Redesigning a minibinder against a KTSC domain-containing protein

The starting design was a 75-residue minibinder, modelled with two strands and their neighbouring helices and loops against a KTSC domain-containing protein from Flavobacteriales.

Target sequence: MEYKQEKLILNGRIKLITELTEFRMGLWIYGFGLSDAVTNEEIIPLISFFNLDKLEEVNDALKIRFRIYPDGSTYYDVVVNPFLRNFVHRYKQYHTNDFYKIFTGKEYQ

Starting binder sequence: QRFEVTKDPEGRERVYFKYSFLERLLGPERAYLLYNYAPPAPPGSSPREALLFHLRRVFPEVPDAELREIVRRAF

On the binder's first strand, Glu4 formed a salt bridge with target Arg67 and a hydrogen bond with target Tyr69. In the following loop, Pro9 rested against target Leu20 and Trp28, while Tyr16, on the second strand, lay against target Leu27 and Tyr69. Binder Phe17, Leu34 and His54 gathered around target Met25, and binder Tyr35 and Asn36 met target Arg24. Below, residues belong to the binder unless assigned to the target.

All structures and binding outcomes described here were predicted by computation, and none was measured.

1. Asp64Glu left the binder's predicted potency about where it began. Neither side chain at this position in the fourth helix made lasting contact with the target, so lengthening it while keeping its charge probably mattered little. The starting design remained the incumbent, meaning the best design so far.

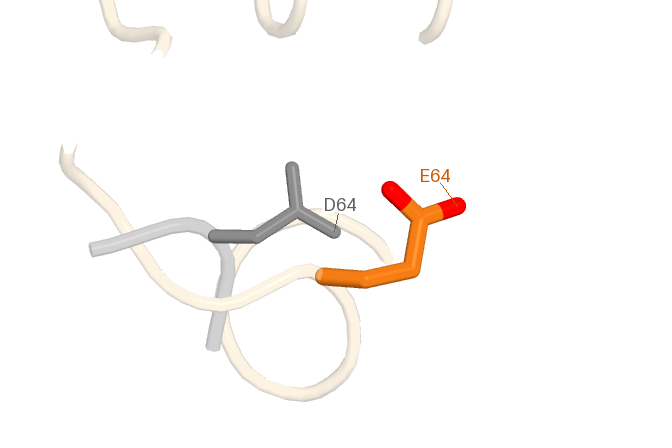
Asp64Glu is shown with the old side chain in gray and the new in orange; target residues, blue in other close-ups, are too distant to appear. Throughout, dashed lines are the polar contacts of just the one model drawn; the text goes by what most predictions agree on, which may be fewer bonds.

2. The Asp8Ile + Arg14Gly variant was set against the incumbent, and its predicted binding was far inferior. Asp8, on the first strand, had grazed target Trp28, and Arg14, on the second, had rested against target Gly26. The variant could not be placed reliably on the target. Glycine removes a side chain and tends to destabilize strands, but either substitution could have been responsible.

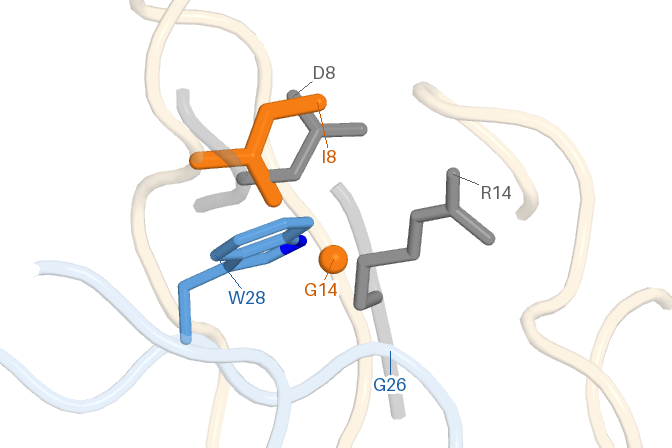
Asp8Ile + Arg14Gly is shown with target Gly26 and Trp28.

3. Following Arg14Gln + Asn36Tyr, the target was expected to be bound less well than by the incumbent. The pair altered both the side chain beside target Gly26 and the second-helix asparagine that hydrogen-bonded to target Arg24. The modelled complex was too uncertain to reveal new contacts, and the loss could not be assigned to either position.

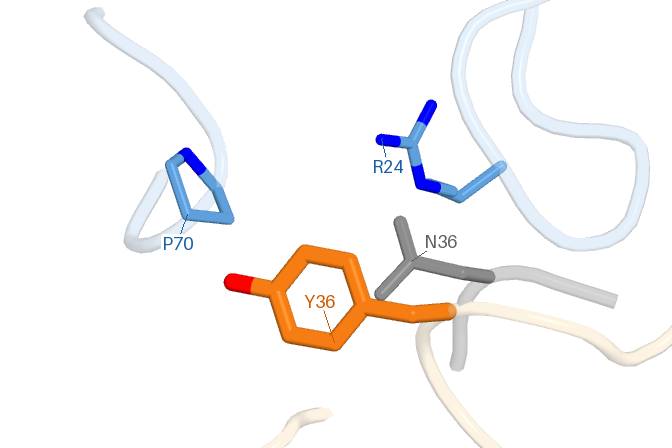
Asn36Tyr is shown with target Arg24 and Pro70.

4. After Tyr35Trp, modelled binding remained comparable. The larger ring, on the second helix, kept the tyrosine's contacts with target Arg24 and Pro70 and also reached target Phe23, while Tyr16 gained contact with target Met25. The additional packing brought no clear advantage, and the incumbent kept its tyrosine.

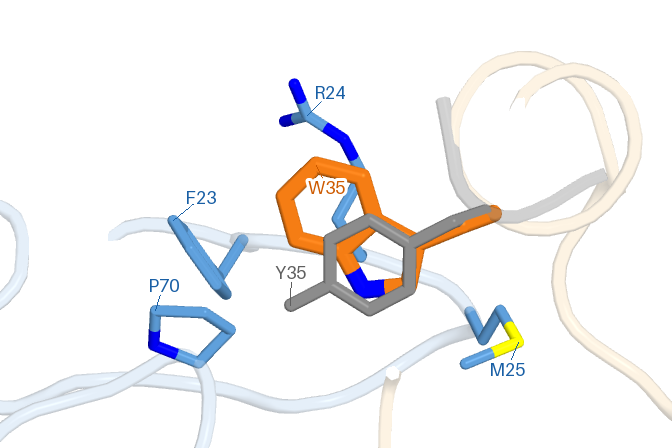
Tyr35Trp is shown with target Phe23, Arg24, Met25 and Pro70.

5. Tyr16Leu was predicted to hurt binding severely. The tyrosine had lain against target Leu27 and Tyr69 and hydrogen-bonded to the backbone of target Pro70. Leucine is hydrophobic but offers neither a broad ring nor a hydroxyl, which may explain why no dependable bound arrangement emerged.

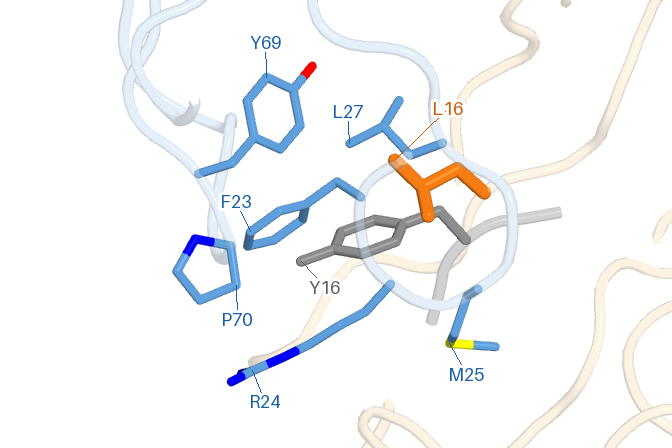
Tyr16Leu is shown with target Phe23, Arg24, Met25, Leu27, Tyr69 and Pro70.

6. According to the prediction, the Lys18Asn variant bound better than the incumbent. In the loop after the second strand, lysine had hydrogen-bonded to target Ser73. Asparagine instead settled against target Asp71 and bonded to its backbone. The backbone of Ser20 also gained a hydrogen bond to target Asp71, and Tyr16 reached target Phe23 and Met25. The shorter amide plausibly let the binder sit closer to this target loop. The variant became the incumbent.

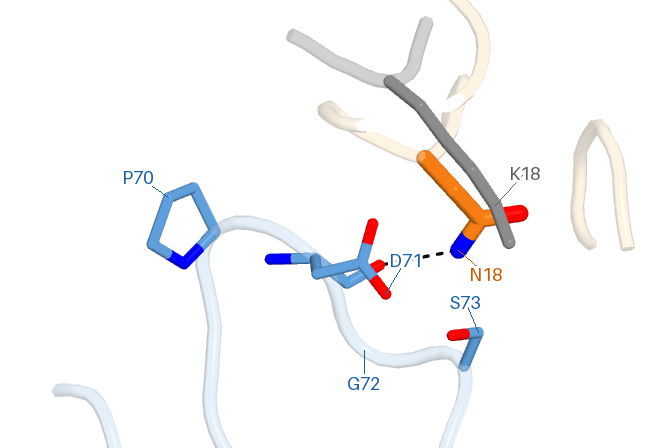
Lys18Asn is shown with target Pro70, Asp71, Gly72 and Ser73.

7. Glu4Asn rendered the binder far less potent in the prediction. Glutamate had paired with target Arg67 while both hydrogen-bonding to target Tyr69 and lying against it. Asparagine is shorter and uncharged, so lost reach and lost charge may both have mattered, although the variant's placement was too doubtful to confirm this.

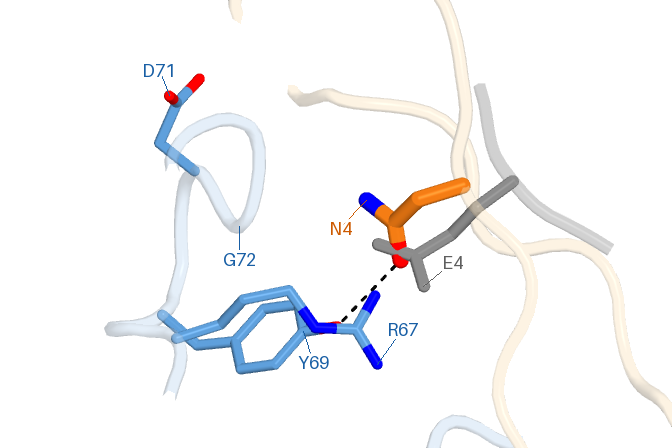
Glu4Asn is shown with target Arg67, Tyr69, Asp71 and Gly72.

8. When the Val71Ala variant was compared with the incumbent, its computed binding was essentially indistinguishable. Neither valine nor alanine at this fourth-helix position engaged the target consistently. The smaller side chain appeared to be tolerated, but it was not carried forward.

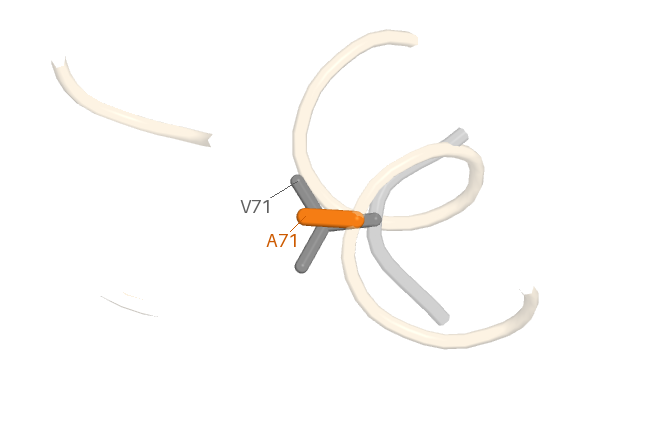
Val71Ala is shown with no target residue near enough to draw.

9. Following Glu4Asp, the target was predicted to be bound far more weakly than by the incumbent. Aspartate preserved the salt bridge with target Arg67 and the hydrogen bond to target Tyr69, but no longer nestled against that tyrosine. Tyr16 also lost contact with target Arg24, and Leu34 with target Met25. Charge alone was apparently insufficient: making the same bonds with a shorter side chain may have pulled the binder out of position.

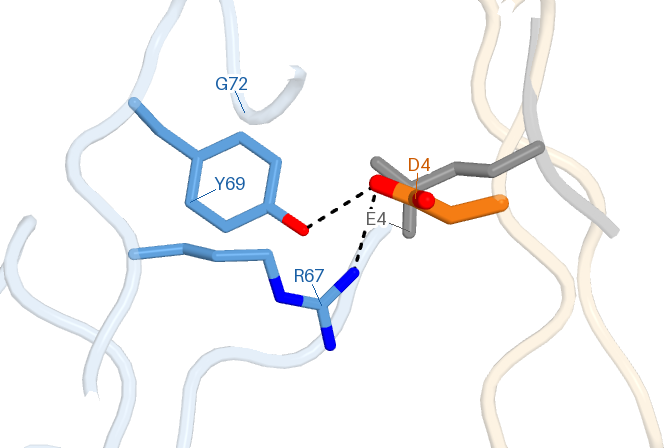
Glu4Asp is shown with target Arg67, Tyr69 and Gly72.

10. After Leu34Gln, modelled binding deteriorated. Leucine, on the second helix, had pressed against target Met25, which glutamine only brushed. Leu22 and Tyr35 gained contact with that methionine, but Tyr16 and Tyr35 both parted from target Phe23. A polar amide probably suited this hydrophobic patch less well.

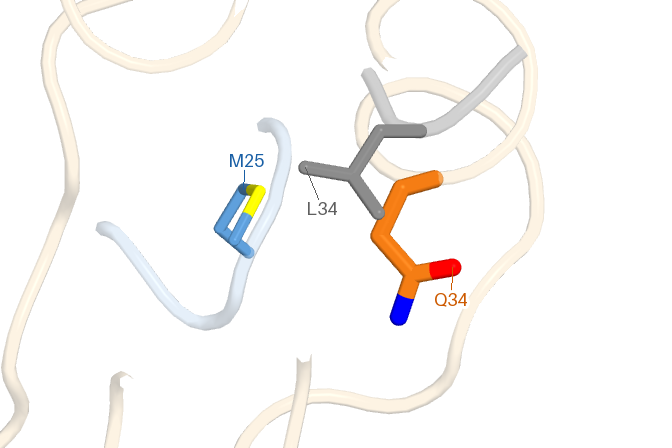
Leu34Gln is shown with target Met25.

11. Glu4Gln + Phe17Val greatly harmed predicted binding, leaving no trustworthy model of the complex. Glutamine kept the length of glutamate but removed the charge facing target Arg67, while valine replaced the second-strand ring beside target Met25. Either loss could have mattered, and the variant did not separate them.

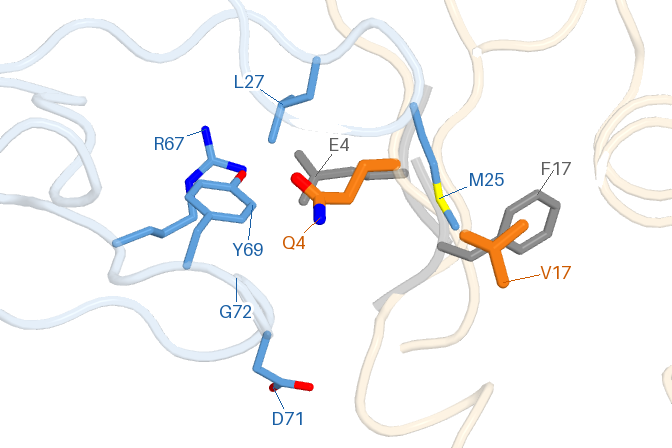
Glu4Gln + Phe17Val is superimposed on the earlier design's pose, with target Met25, Leu27, Arg67 and Tyr69 among the residues drawn.

12. According to the prediction, Tyr35Trp, now made alongside Asn18, bound the target better than the incumbent. Tyrosine already touched target Phe23, Arg24 and Pro70 in this background, and tryptophan kept the same partners, while Tyr16 lost contact with target Phe23. These contacts did not explain the gain. Since the substitution had been neutral with Lys18, its value may have depended on how Asn18 seated the binder. The variant became the incumbent.

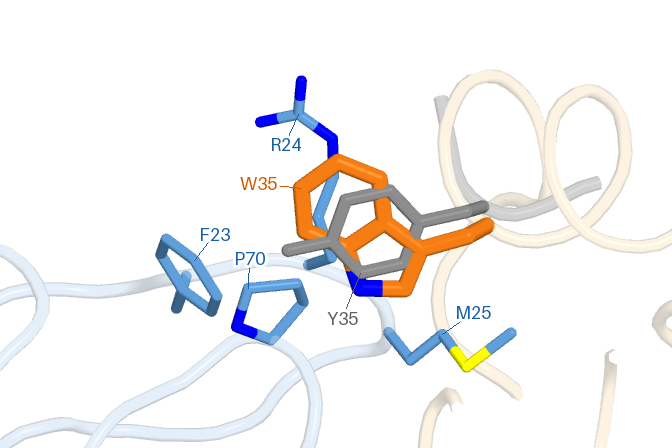
Tyr35Trp is shown beside target Phe23, Arg24, Met25 and Pro70.

13. Glu4Asp + Phe21Gly rendered the binder much less potent by prediction, and its position on the target was unresolved. Phe21, in the first helix, had made only marginal contact with target Asp71. Glycine may have loosened that helix, but shortening Glu4 beside target Arg67 and Tyr69 had already been very costly alone and could have sufficed here.

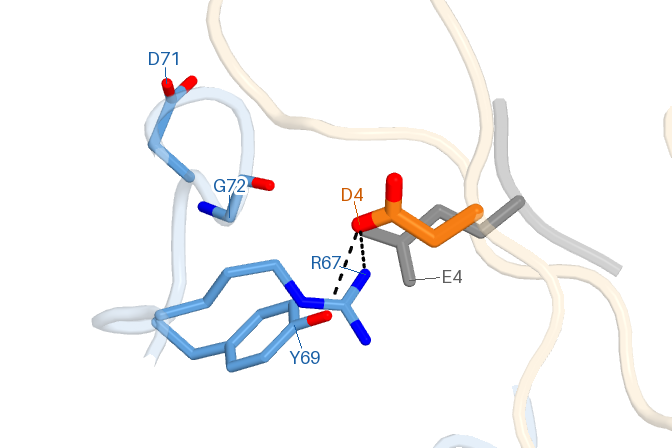
Glu4Asp is shown with target Arg67, Tyr69, Asp71 and Gly72.

14. The Asn36Tyr + His54Phe variant was set against the incumbent, and its computed binding was superior. Where asparagine had hydrogen-bonded to target Arg24, tyrosine lay against the arginine and bonded to it through the binder's backbone. On the third helix, phenylalanine kept histidine's contact with target Met25. Tyr16 regained target Phe23, while Leu34 drew away from target Met25. Aromatic rings pair well with both arginine and methionine, so either substitution may have helped. Both passed into the new incumbent.

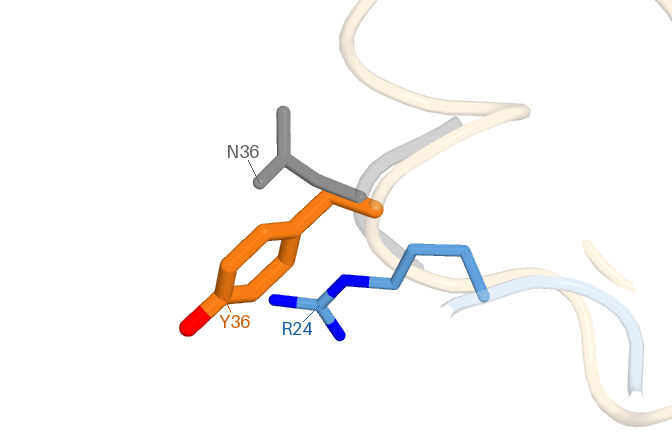
Asn36Tyr is shown with target Arg24.

15. Following Pro9Met, the target was expected to be held less well than by the incumbent. Methionine met the same target residues as proline, namely Met1, Tyr3, Leu20 and Trp28. However, Asp8 lost contact with target Trp28, Arg14 left target Gly26, and the backbone bond from Tyr36 to target Arg24 disappeared. Proline's rigidity may have shaped the loop so as to position other contacts.

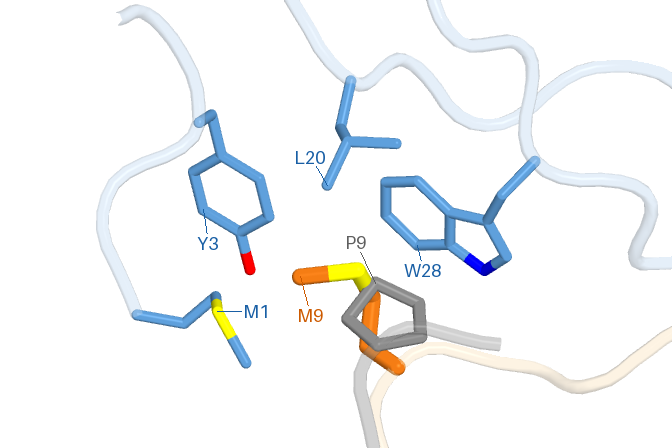
Pro9Met is shown with target Met1, Tyr3, Leu20 and Trp28.

16. After Glu4Ile, predicted binding declined. Isoleucine still leaned on target Tyr69 but gave up the hydrogen bond to it and the salt bridge with target Arg67. Leu34 and Ala38 gained contact with target Met25. Retained packing against the tyrosine may explain why the setback was smaller than with aspartate, although the incumbents differed.

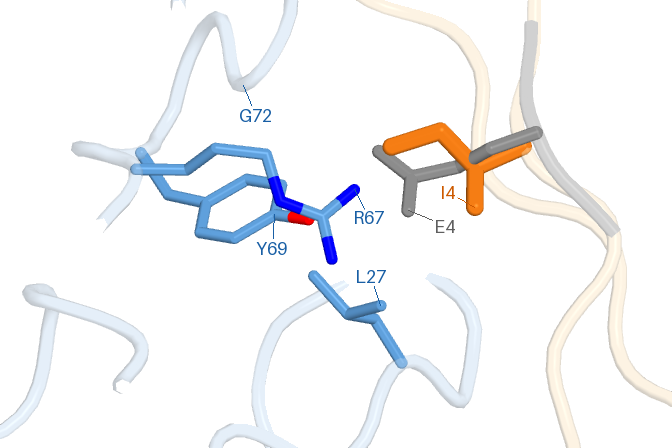
Glu4Ile is shown with target Leu27, Arg67, Tyr69 and Gly72.

17. Arg14Leu + Leu22Ala was computed to hurt binding badly, with no well-defined complex to inspect. Arg14 had lain against target Gly26, whereas Leu22, in the first helix, had scarcely reached target Met25. Every variant replacing Arg14 had fared poorly, which cast suspicion on its loss, but each had carried a second substitution.

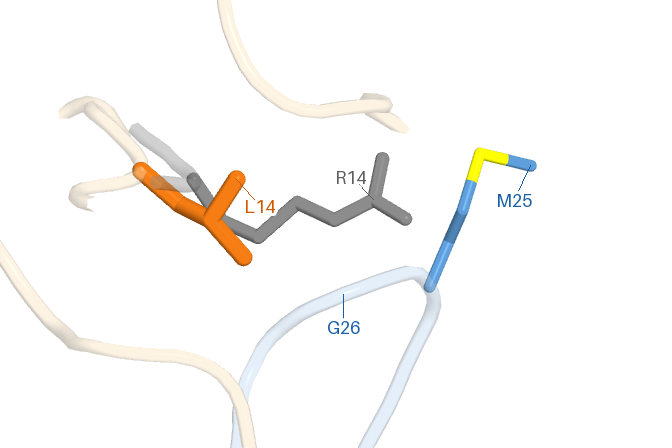
Arg14Leu is shown with target Met25 and Gly26.

18. According to the prediction, the Pro9Ile + Leu34Met variant bound worse than the incumbent. Isoleucine kept contact with target Tyr3 and Trp28 but lost target Met1 and Leu20, and Asp8 again parted from target Trp28. Methionine, like the leucine it replaced, only skimmed target Met25. The contacts pointed toward the loss of proline, without isolating it.

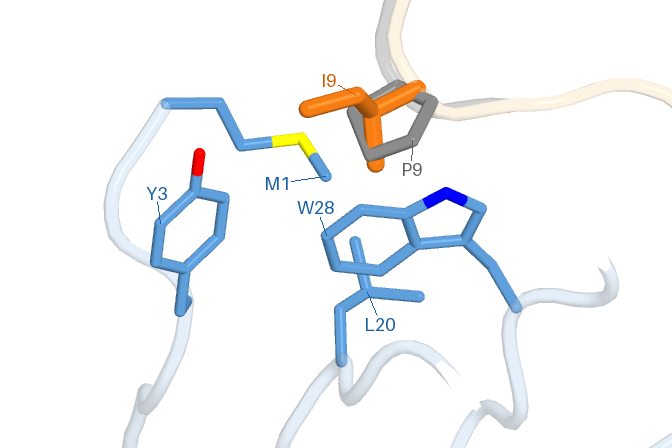
Pro9Ile is shown with target Met1, Tyr3, Leu20 and Trp28.

The best design overall was variant 14, which carried Lys18Asn + Tyr35Trp + Asn36Tyr + His54Phe. It was predicted to bind far better than the starting design, and its interface was modelled with confidence.

Final binder sequence: QRFEVTKDPEGRERVYFNYSFLERLLGPERAYLLWYYAPPAPPGSSPREALLFFLRRVFPEVPDAELREIVRRAF

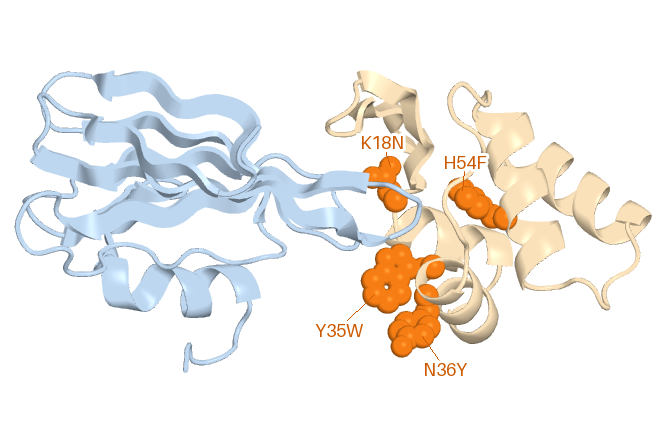
The whole final complex is shown with the target in pale blue, the binder in pale orange and the side chains that differ from the start as orange spheres.

Along the target's stretch from Arg67 to Asp71, the predictions favored closely fitted polar contacts. Binder position 4 called for glutamate, which combined charge for target Arg67 with the reach to lie against target Tyr69. Position 16 favored tyrosine, spanning the central hydrophobic patch and bonding to the backbone of target Pro70. Position 18 favored asparagine, which joined Tyr19 and Ser20 in holding target Asp71.

Around target Phe23, Arg24 and Met25, the predictions favored aromatic side chains: tryptophan at 35 once Asn18 was present, and tyrosine at 36 with phenylalanine at 54 as a pair, alongside the original Phe17. Beside target Trp28, they favored a rigid proline at 9. They argued against shortening or neutralizing Glu4, exchanging Tyr16 for leucine, placing a polar amide at 34 and, less certainly, replacing Arg14. Conservative substitutions at 64 and 71, away from the interface, offered no predicted gain.